The target was an SRPBCC family protein from Bacteroidota.

Target sequence: MSPSKVLRKSFTYTQINTGAIEEVFPLLCPVREHDWLDGWQHTMLYSQSGLIEQDCVFATPYDGHRTALWQVTLYDRLNHLIEFVRMVPATEVVKISIRLRALEARTTETTITYQFTILDADQRENLQEKLAQDFYQAMSWWEKAINHYLQHGTKLLRSKAGSE

Starting minibinder sequence: GPEEIERRVMALVERAREAHAAGGDSEEVYSSVVREILKVFSKFKANKSAVERVVESLKKLKAEDPGNFLLERLLYTMEILALPRSN

This is the structural model for those sequences.
Amino acid sequence: MSPSKVLRKSFTYTQINTGAIEEVFPLLCPVREHDWLDGWQHTMLYSQSGLIEQDCVFATPYDGHRTALWQVTLYDRLNHLIEFVRMVPATEVVKISIRLRALEARTTETTITYQFTILDADQRENLQEKLAQDFYQAMSWWEKAINHYLQHGTKLLRSKAGSE
Amino acid sequence: GPEEIERRVMALVERAREAHAAGGDSEEVYSSVVREILKVFSKFKANKSAVERVVESLKKLKAEDPGNFLLERLLYTMEILALPRSN
Repeated sequence: MSPSKVLRKSFTYTQINTGAIEEVFPLLCPVREHDWLDGWQHTMLYSQSGLIEQDCVFATPYDGHRTALWQVTLYDRLNHLIEFVRMVPATEVVKISIRLRALEARTTETTITYQFTILDADQRENLQEKLAQDFYQAMSWWEKAINHYLQHGTKLLRSKAGSE
Repeated sequence: GPEEIERRVMALVERAREAHAAGGDSEEVYSSVVREILKVFSKFKANKSAVERVVESLKKLKAEDPGNFLLERLLYTMEILALPRSN
């Protein structure tokens, strides 16, 4: 069998979050994501603290049949930097880099970059456009969800918001 | 006052629209104009009324340029900045 075509592409999204940096940063944890991201599911596979930490490993559902495996490859609380690697064998590896910057006392700039390495690119149509579209839709939703939580202390539900 | 703040902000928005239309990187244009807007708000001690005026102006501009992703993001950002803040 011939090797599958590989695509490497990166996308960046900048969120503006309505909270102090020390309020926003802890929310970027797979355990804390249950507080603000509707439909989030994870299984912590290794963590000494039970929370996000350097080199912890967790799993998430990928498509109802497959599991994505994640490792936190950088967790820097002092500089507000997080890096994850998410892997689905034979399908994709995604490096996710997150950097926070305080713009004002209660306004945080959160910069998120996904570096996709798609391992089966020859089996997909319009891959670059679809990746970009899906990325920006997901990031836009996450921004709304975090900001809703910062404002109200509750989870923004997709079913109440409809398809928009 | 709020009118002057709105004028300055909307001038920044127009420059950003021009830069984006000229092929500027979408993320860089967005993040840069947001930082500039926040500097205006800080320098002139913008109150809620000033931010709400910007929101209304962005709604009008978006209606004239539907589907403009930069305007959609800027409107959302200004709307969340107009909301009351806890702590």

Every structure and every verdict on binding came from computation, not measurement.

The first round paired the binder mutations E27H and L81I, which were predicted to destabilize the complex. In helix 2, E27 had rested against target strand residues T12 and Y13 and formed hydrogen bonds with T14, including its backbone. Histidine only grazed T12 and T14, while position 81 in helix 4 gave up a marginal contact with target T107. A carboxylate probably suited the strand better, although the two effects could not be separated. The starting design remained the incumbent.

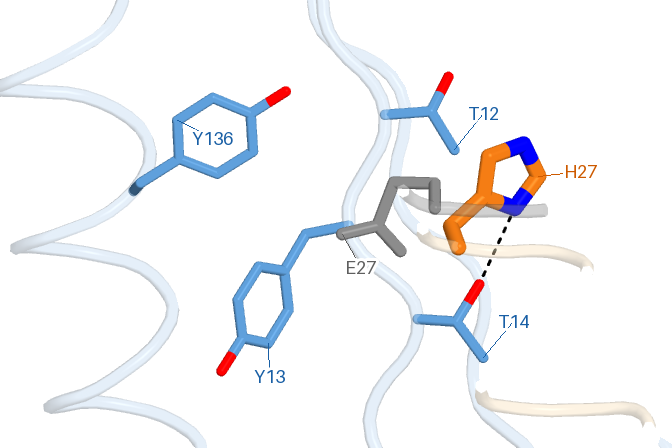
E27H beside target T12, Y13, T14 and Y136, with the old side chain in gray, the new one in orange and target residues in blue. Dashes in these pictures mark polar contacts in a single prediction; a bond that most other predictions lack is treated as absent in the text.

The second round introduced Y30T and R35Y into helix 2, and the variant was computed to be far worse than the incumbent. No reliable bound arrangement emerged. Binder Y30 had covered target T14 and I16, while R35 had lain against target L103 and formed a salt bridge with E109, despite the nearby positive charge of R101. Losing an aromatic ring, a charge pair or both could have accounted for the result.

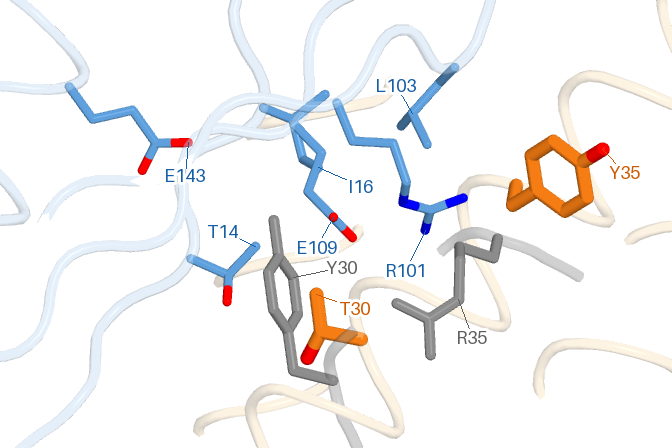
Y30T and R35Y with target T14, I16, R101, L103, E109 and E143.

In the third round, Y76R and L83F in helix 4 were expected to make the binder much less potent. Its position on the target again became uncertain. Both original residues had faced a target helix, with Y76 lying against E143 and K144 and hydrogen bonding to N147, and L83 meeting Q151. Arginine may have been a poor substitute for a flat ring beside a lysine, but the bulkier F83 could also have contributed.

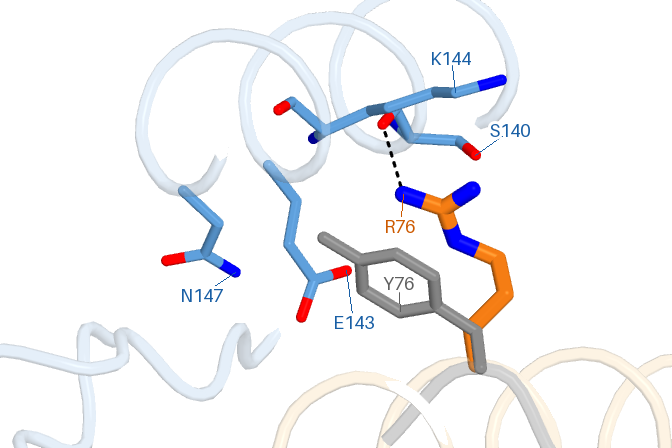
Y76R with target S140, E143, K144 and N147.

The fourth round combined E27K with R73Q and greatly destabilized the modelled complex, leaving no dependable placement. Binder R73, in helix 4, had contacted target Y13 and shared with E27 the task of hydrogen bonding to the T14 backbone. Lysine cannot accept hydrogen bonds as glutamate does, and glutamine is shorter than arginine and uncharged, so both attachments to the strand may have suffered.

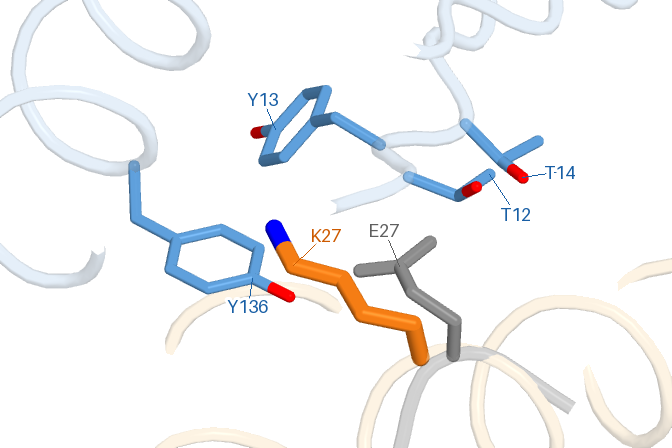
E27K, with the variant laid onto the earlier design's pose, near target T12, Y13, T14 and Y136.

E27Y, tested alone in the fifth round, compared very poorly with the incumbent in the prediction. The binder could not be positioned with confidence, and this time a single substitution was responsible. Together with the histidine and lysine variants, this suggested that the site beside target T12, Y13 and T14 called for the hydrogen bonding of a carboxylate, which a larger ring could not replace.

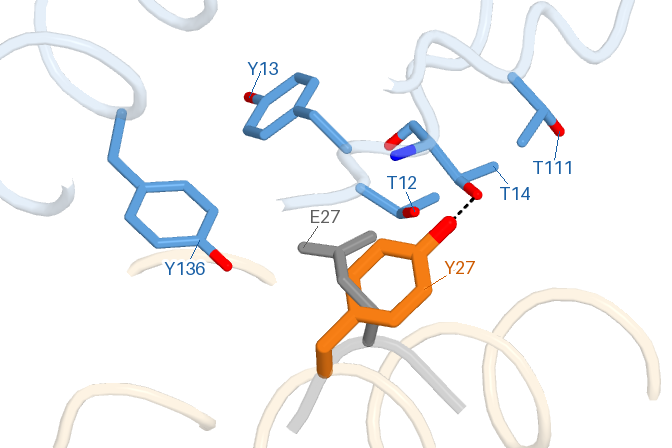
E27Y with target T12, Y13, T14, T111 and Y136.

The sixth round brought Y30F and R73K, which were predicted to render the binder more potent. Both preserved the existing contacts: F30 still covered target T14 and I16, and K73 still met Y13 and hydrogen bonded to the T14 backbone. Binder S31 also gained a hydrogen bond to target E109. Removing the hydroxyl may have suited the nonpolar surface around I16, but neither mutation could be credited individually. Both were carried forward in the new incumbent.

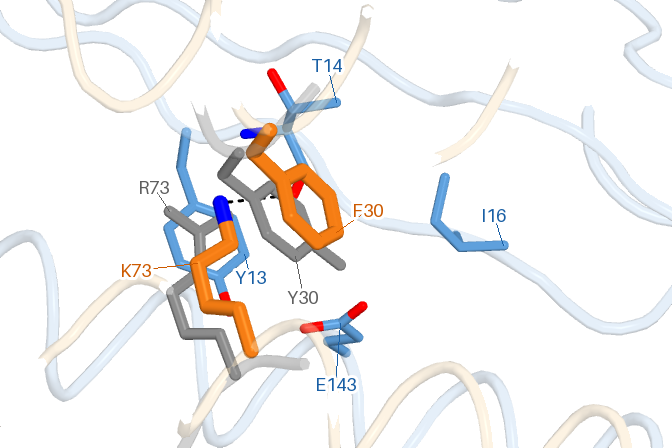
Y30F and R73K with target Y13, T14, I16 and E143.

In the seventh round, R35Y and R85Q were computed to destabilize the complex severely. No trustworthy binding mode remained. Binder R35 had lain against target R101 and L103 and paired with E109, while R85, in the terminal loop, had hydrogen bonded to target T107 and the R106 backbone. Both variants containing R35Y had thus lost their placement, which hinted that the arginine mattered, though it was never replaced alone.

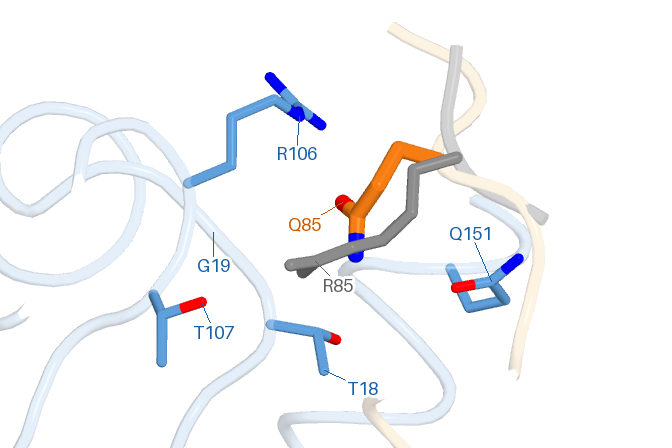
R85Q, with the variant laid onto the earlier design's pose, near target T18, G19, R106, T107 and Q151.

The eighth round joined V34Q to R85Q, and the predicted result was far worse than the incumbent. In helix 2, Q34 still touched target I16, as valine had, but Q85 merely brushed target E104 and T107. Binder L38 and I80 gained contact with I16, while F30 left T14 and I16, and E27 lost a hydrogen bond to T14. A polar amide against the hydrophobic I16 may have encouraged this rearrangement, with the loss of the arginine possibly adding to the cost.

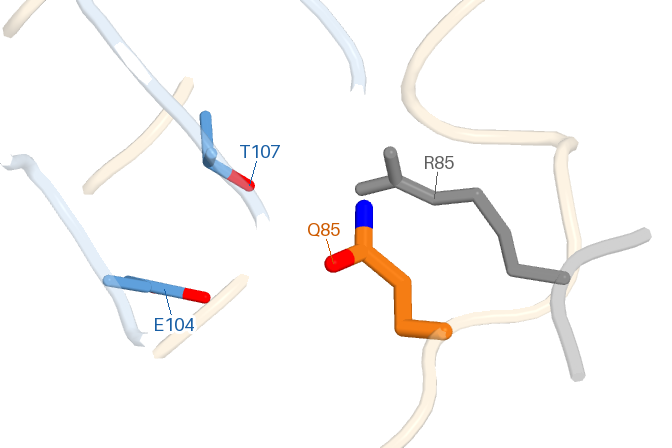
R85Q, with the old binder laid onto the new pose, near target E104 and T107.

F30Y and R85F, in the ninth round, were expected to lower the binder's potency. The restored tyrosine covered target T14 and I16 just as phenylalanine had. F85, however, found no lasting partner, and the backbone of binder P84 lost its hydrogen bond to target Q151. The visible damage therefore lay near the binder's tail, where a phenyl ring could not reproduce the polar contacts of arginine, although a cost from the hydroxyl at position 30 could not be excluded.

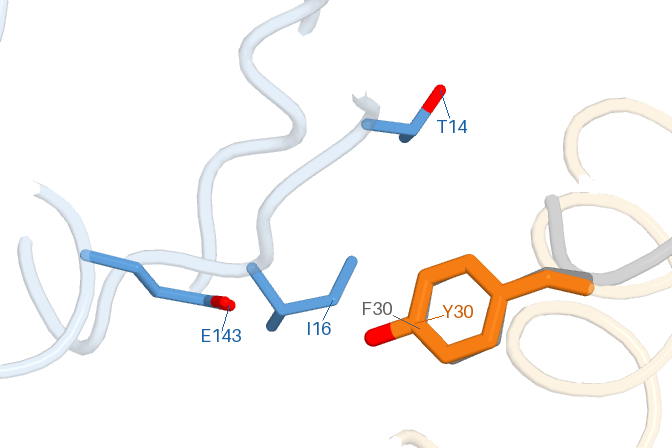
F30Y with target T14, I16 and E143.

The tenth round coupled F30Y with Y76F and strongly destabilized the predicted complex. Y30 retained target T14 but not I16. F76, lacking the hydroxyl that could bond to target N147, lay against S140 and E143 and no longer met K144. Binder I80 exchanged target T18 for E143 and N147, and the contacts of binder E27 with Y13 and of P84 with Q151 disappeared. The Y76 hydroxyl may have held helix 4 in register, though the mutation was not isolated.

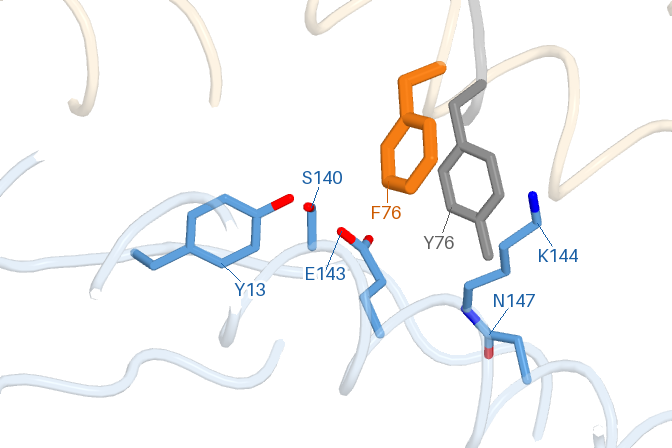
Y76F with target Y13, S140, E143, K144 and N147.

The eleventh round tested F30A, which was modelled as much worse than the incumbent. Alanine maintained no contact with target T14 or I16, and along the same binder helix, S31 lost its hydrogen bond to target E109 while R35 parted from R101. A methyl group was evidently too small to span this patch. That inference also fitted the earlier threonine variant and the ability of both aromatic residues to reach the strand.

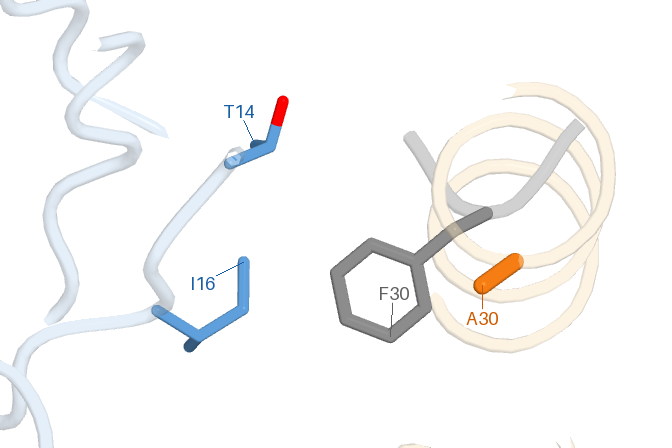
F30A with target T14 and I16.

Y76N, in the twelfth round, was predicted to leave the binder far less potent. Asparagine formed a hydrogen bond to target E143, which binder I80 now also touched, but it lost the packing against E143 and K144 and the bond to N147. Polarity alone was therefore insufficient. Taken with the arginine and phenylalanine variants, the result suggested that the site favored both a broad ring and a hydroxyl at its far end.

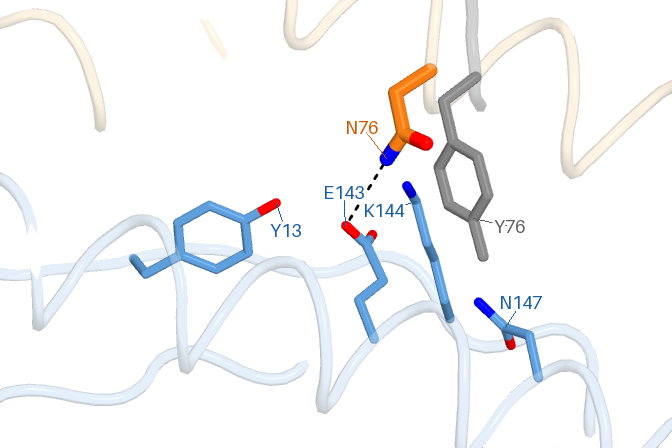
Y76N with target Y13, E143, K144 and N147.

The thirteenth round made V34I and R85E, which destabilized the computed complex. Isoleucine preserved the hydrophobic contact with target I16. E85 lost the arginine's hydrogen bonds and only skimmed target R106, despite their opposite charges, and the bond between the binder P84 backbone and target Q151 vanished again. These losses pointed toward position 85, but the extra bulk of I34 was not tested separately.

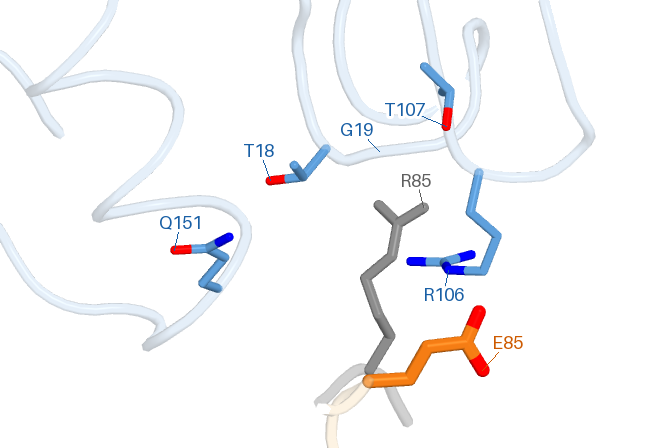
R85E with target T18, G19, R106, T107 and Q151.

In the fourteenth round, V34R and I80A were predicted to fall far below the incumbent. The model offered no convincing docking arrangement. Binder V34 had rested on target I16, and I80, in helix 4, on the target loop residue T18. Placing a long, charged side chain against I16 while trimming the packing at T18 plausibly disrupted this largely nonpolar region, though the share of each was unknown.

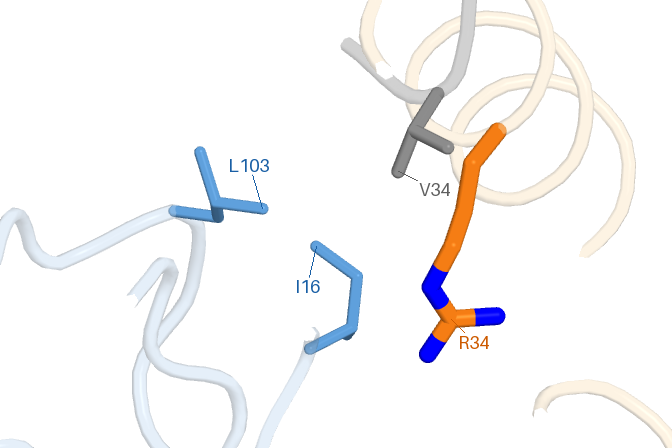
V34R with target I16 and L103.

The fifteenth round altered the end of helix 4 with L83K and P84L, which were expected to make the binder more potent. K83 touched target Q151 more lightly than leucine had. At position 84, the backbone hydrogen bond to Q151 gave way to leucine packing against target T18 and R106. Binder R85 exchanged its hydrogen bonds to R106 and T107 for a salt bridge with target E104. The new packing and charge pair may have outweighed the lost bonds, and both mutations entered the incumbent without their contributions being resolved.

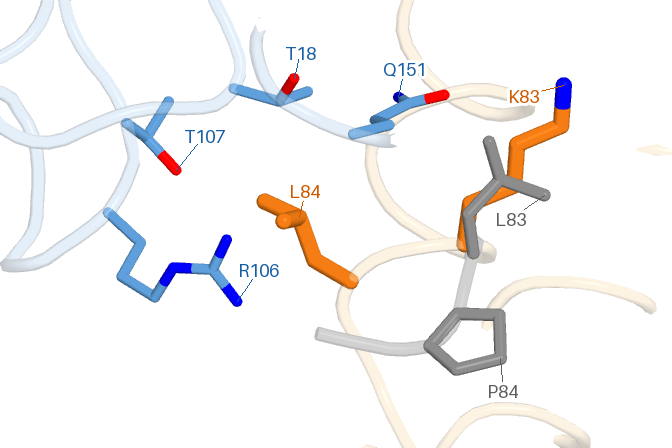
L83K and P84L with target T18, R106, T107 and Q151.

F69Y, in the sixteenth round, was predicted to stabilize the complex. In helix 4, phenylalanine had contacted target Y13 and Y136, whereas tyrosine packed only against Y136. No new hydrogen bond appeared, so the contacts did not explain the gain. As the only mutation in the round, F69Y nevertheless earned the credit and was retained.

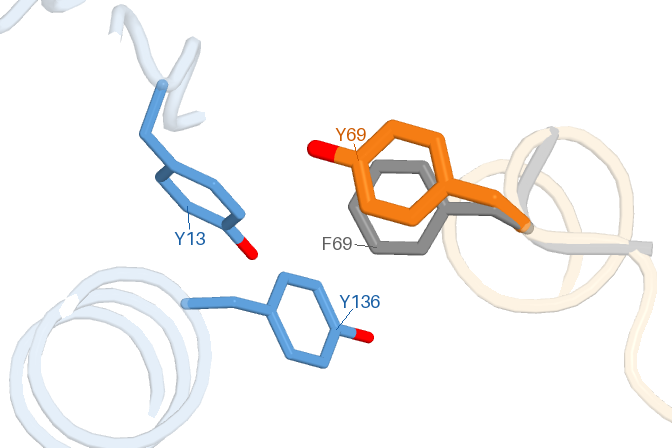
F69Y with target Y13 and Y136.

The seventeenth round tested H20V, which was computed to be about equivalent to the incumbent. Neither histidine nor valine at this helix 1 position made a persistent contact with the target, consistent with a site outside the interface. The mutation was not adopted.

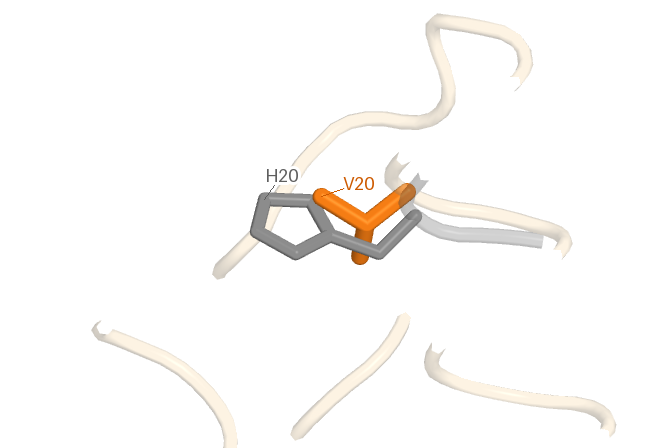
H20V, with no target residue close enough to be drawn.

The best design overall came from the sixteenth round and carried Y30F, F69Y, R73K, L83K and P84L. Its interface was predicted with confidence, and its computed binding was far better than that of the starting design.

Final sequence: GPEEIERRVMALVERAREAHAAGGDSEEVFSSVVREILKVFSKFKANKSAVERVVESLKKLKAEDPGNYLLEKLLYTMEILAKLRSN

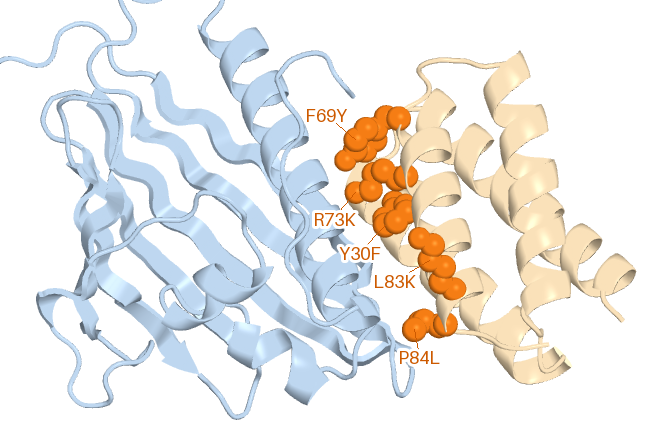
The final complex, with the target in pale blue, the binder in pale orange and side chains that differ from the start as orange spheres.

Taken together, the predictions favored a binder that engaged the target through helices 2 and 4. Along the target strand from T12 to I16, they favored glutamate at binder position 27 and lysine or arginine at 73 for hydrogen bonding to T14, an aromatic ring at 30, and a compact hydrophobic residue at 34. On the neighboring strands, the best design kept S31 bonded to target E109, with R35 and L38 against L103. Against the target helix, tyrosine was preferred at 76, reaching N147, and at 69, beside Y136. Near the tail, the favored arrangement had I80 and L84 on target T18, K83 beside Q151, and R85 paired with E104.

The clearest changes to avoid, each predicted to be very costly alone, were tyrosine at 27, alanine at 30 and asparagine at 76. On the weaker evidence of paired mutations, the predictions also disfavored polar or charged residues at 34, alanine at 80, removal of the hydroxyl at 76, and replacement of the arginines at 35 and 85.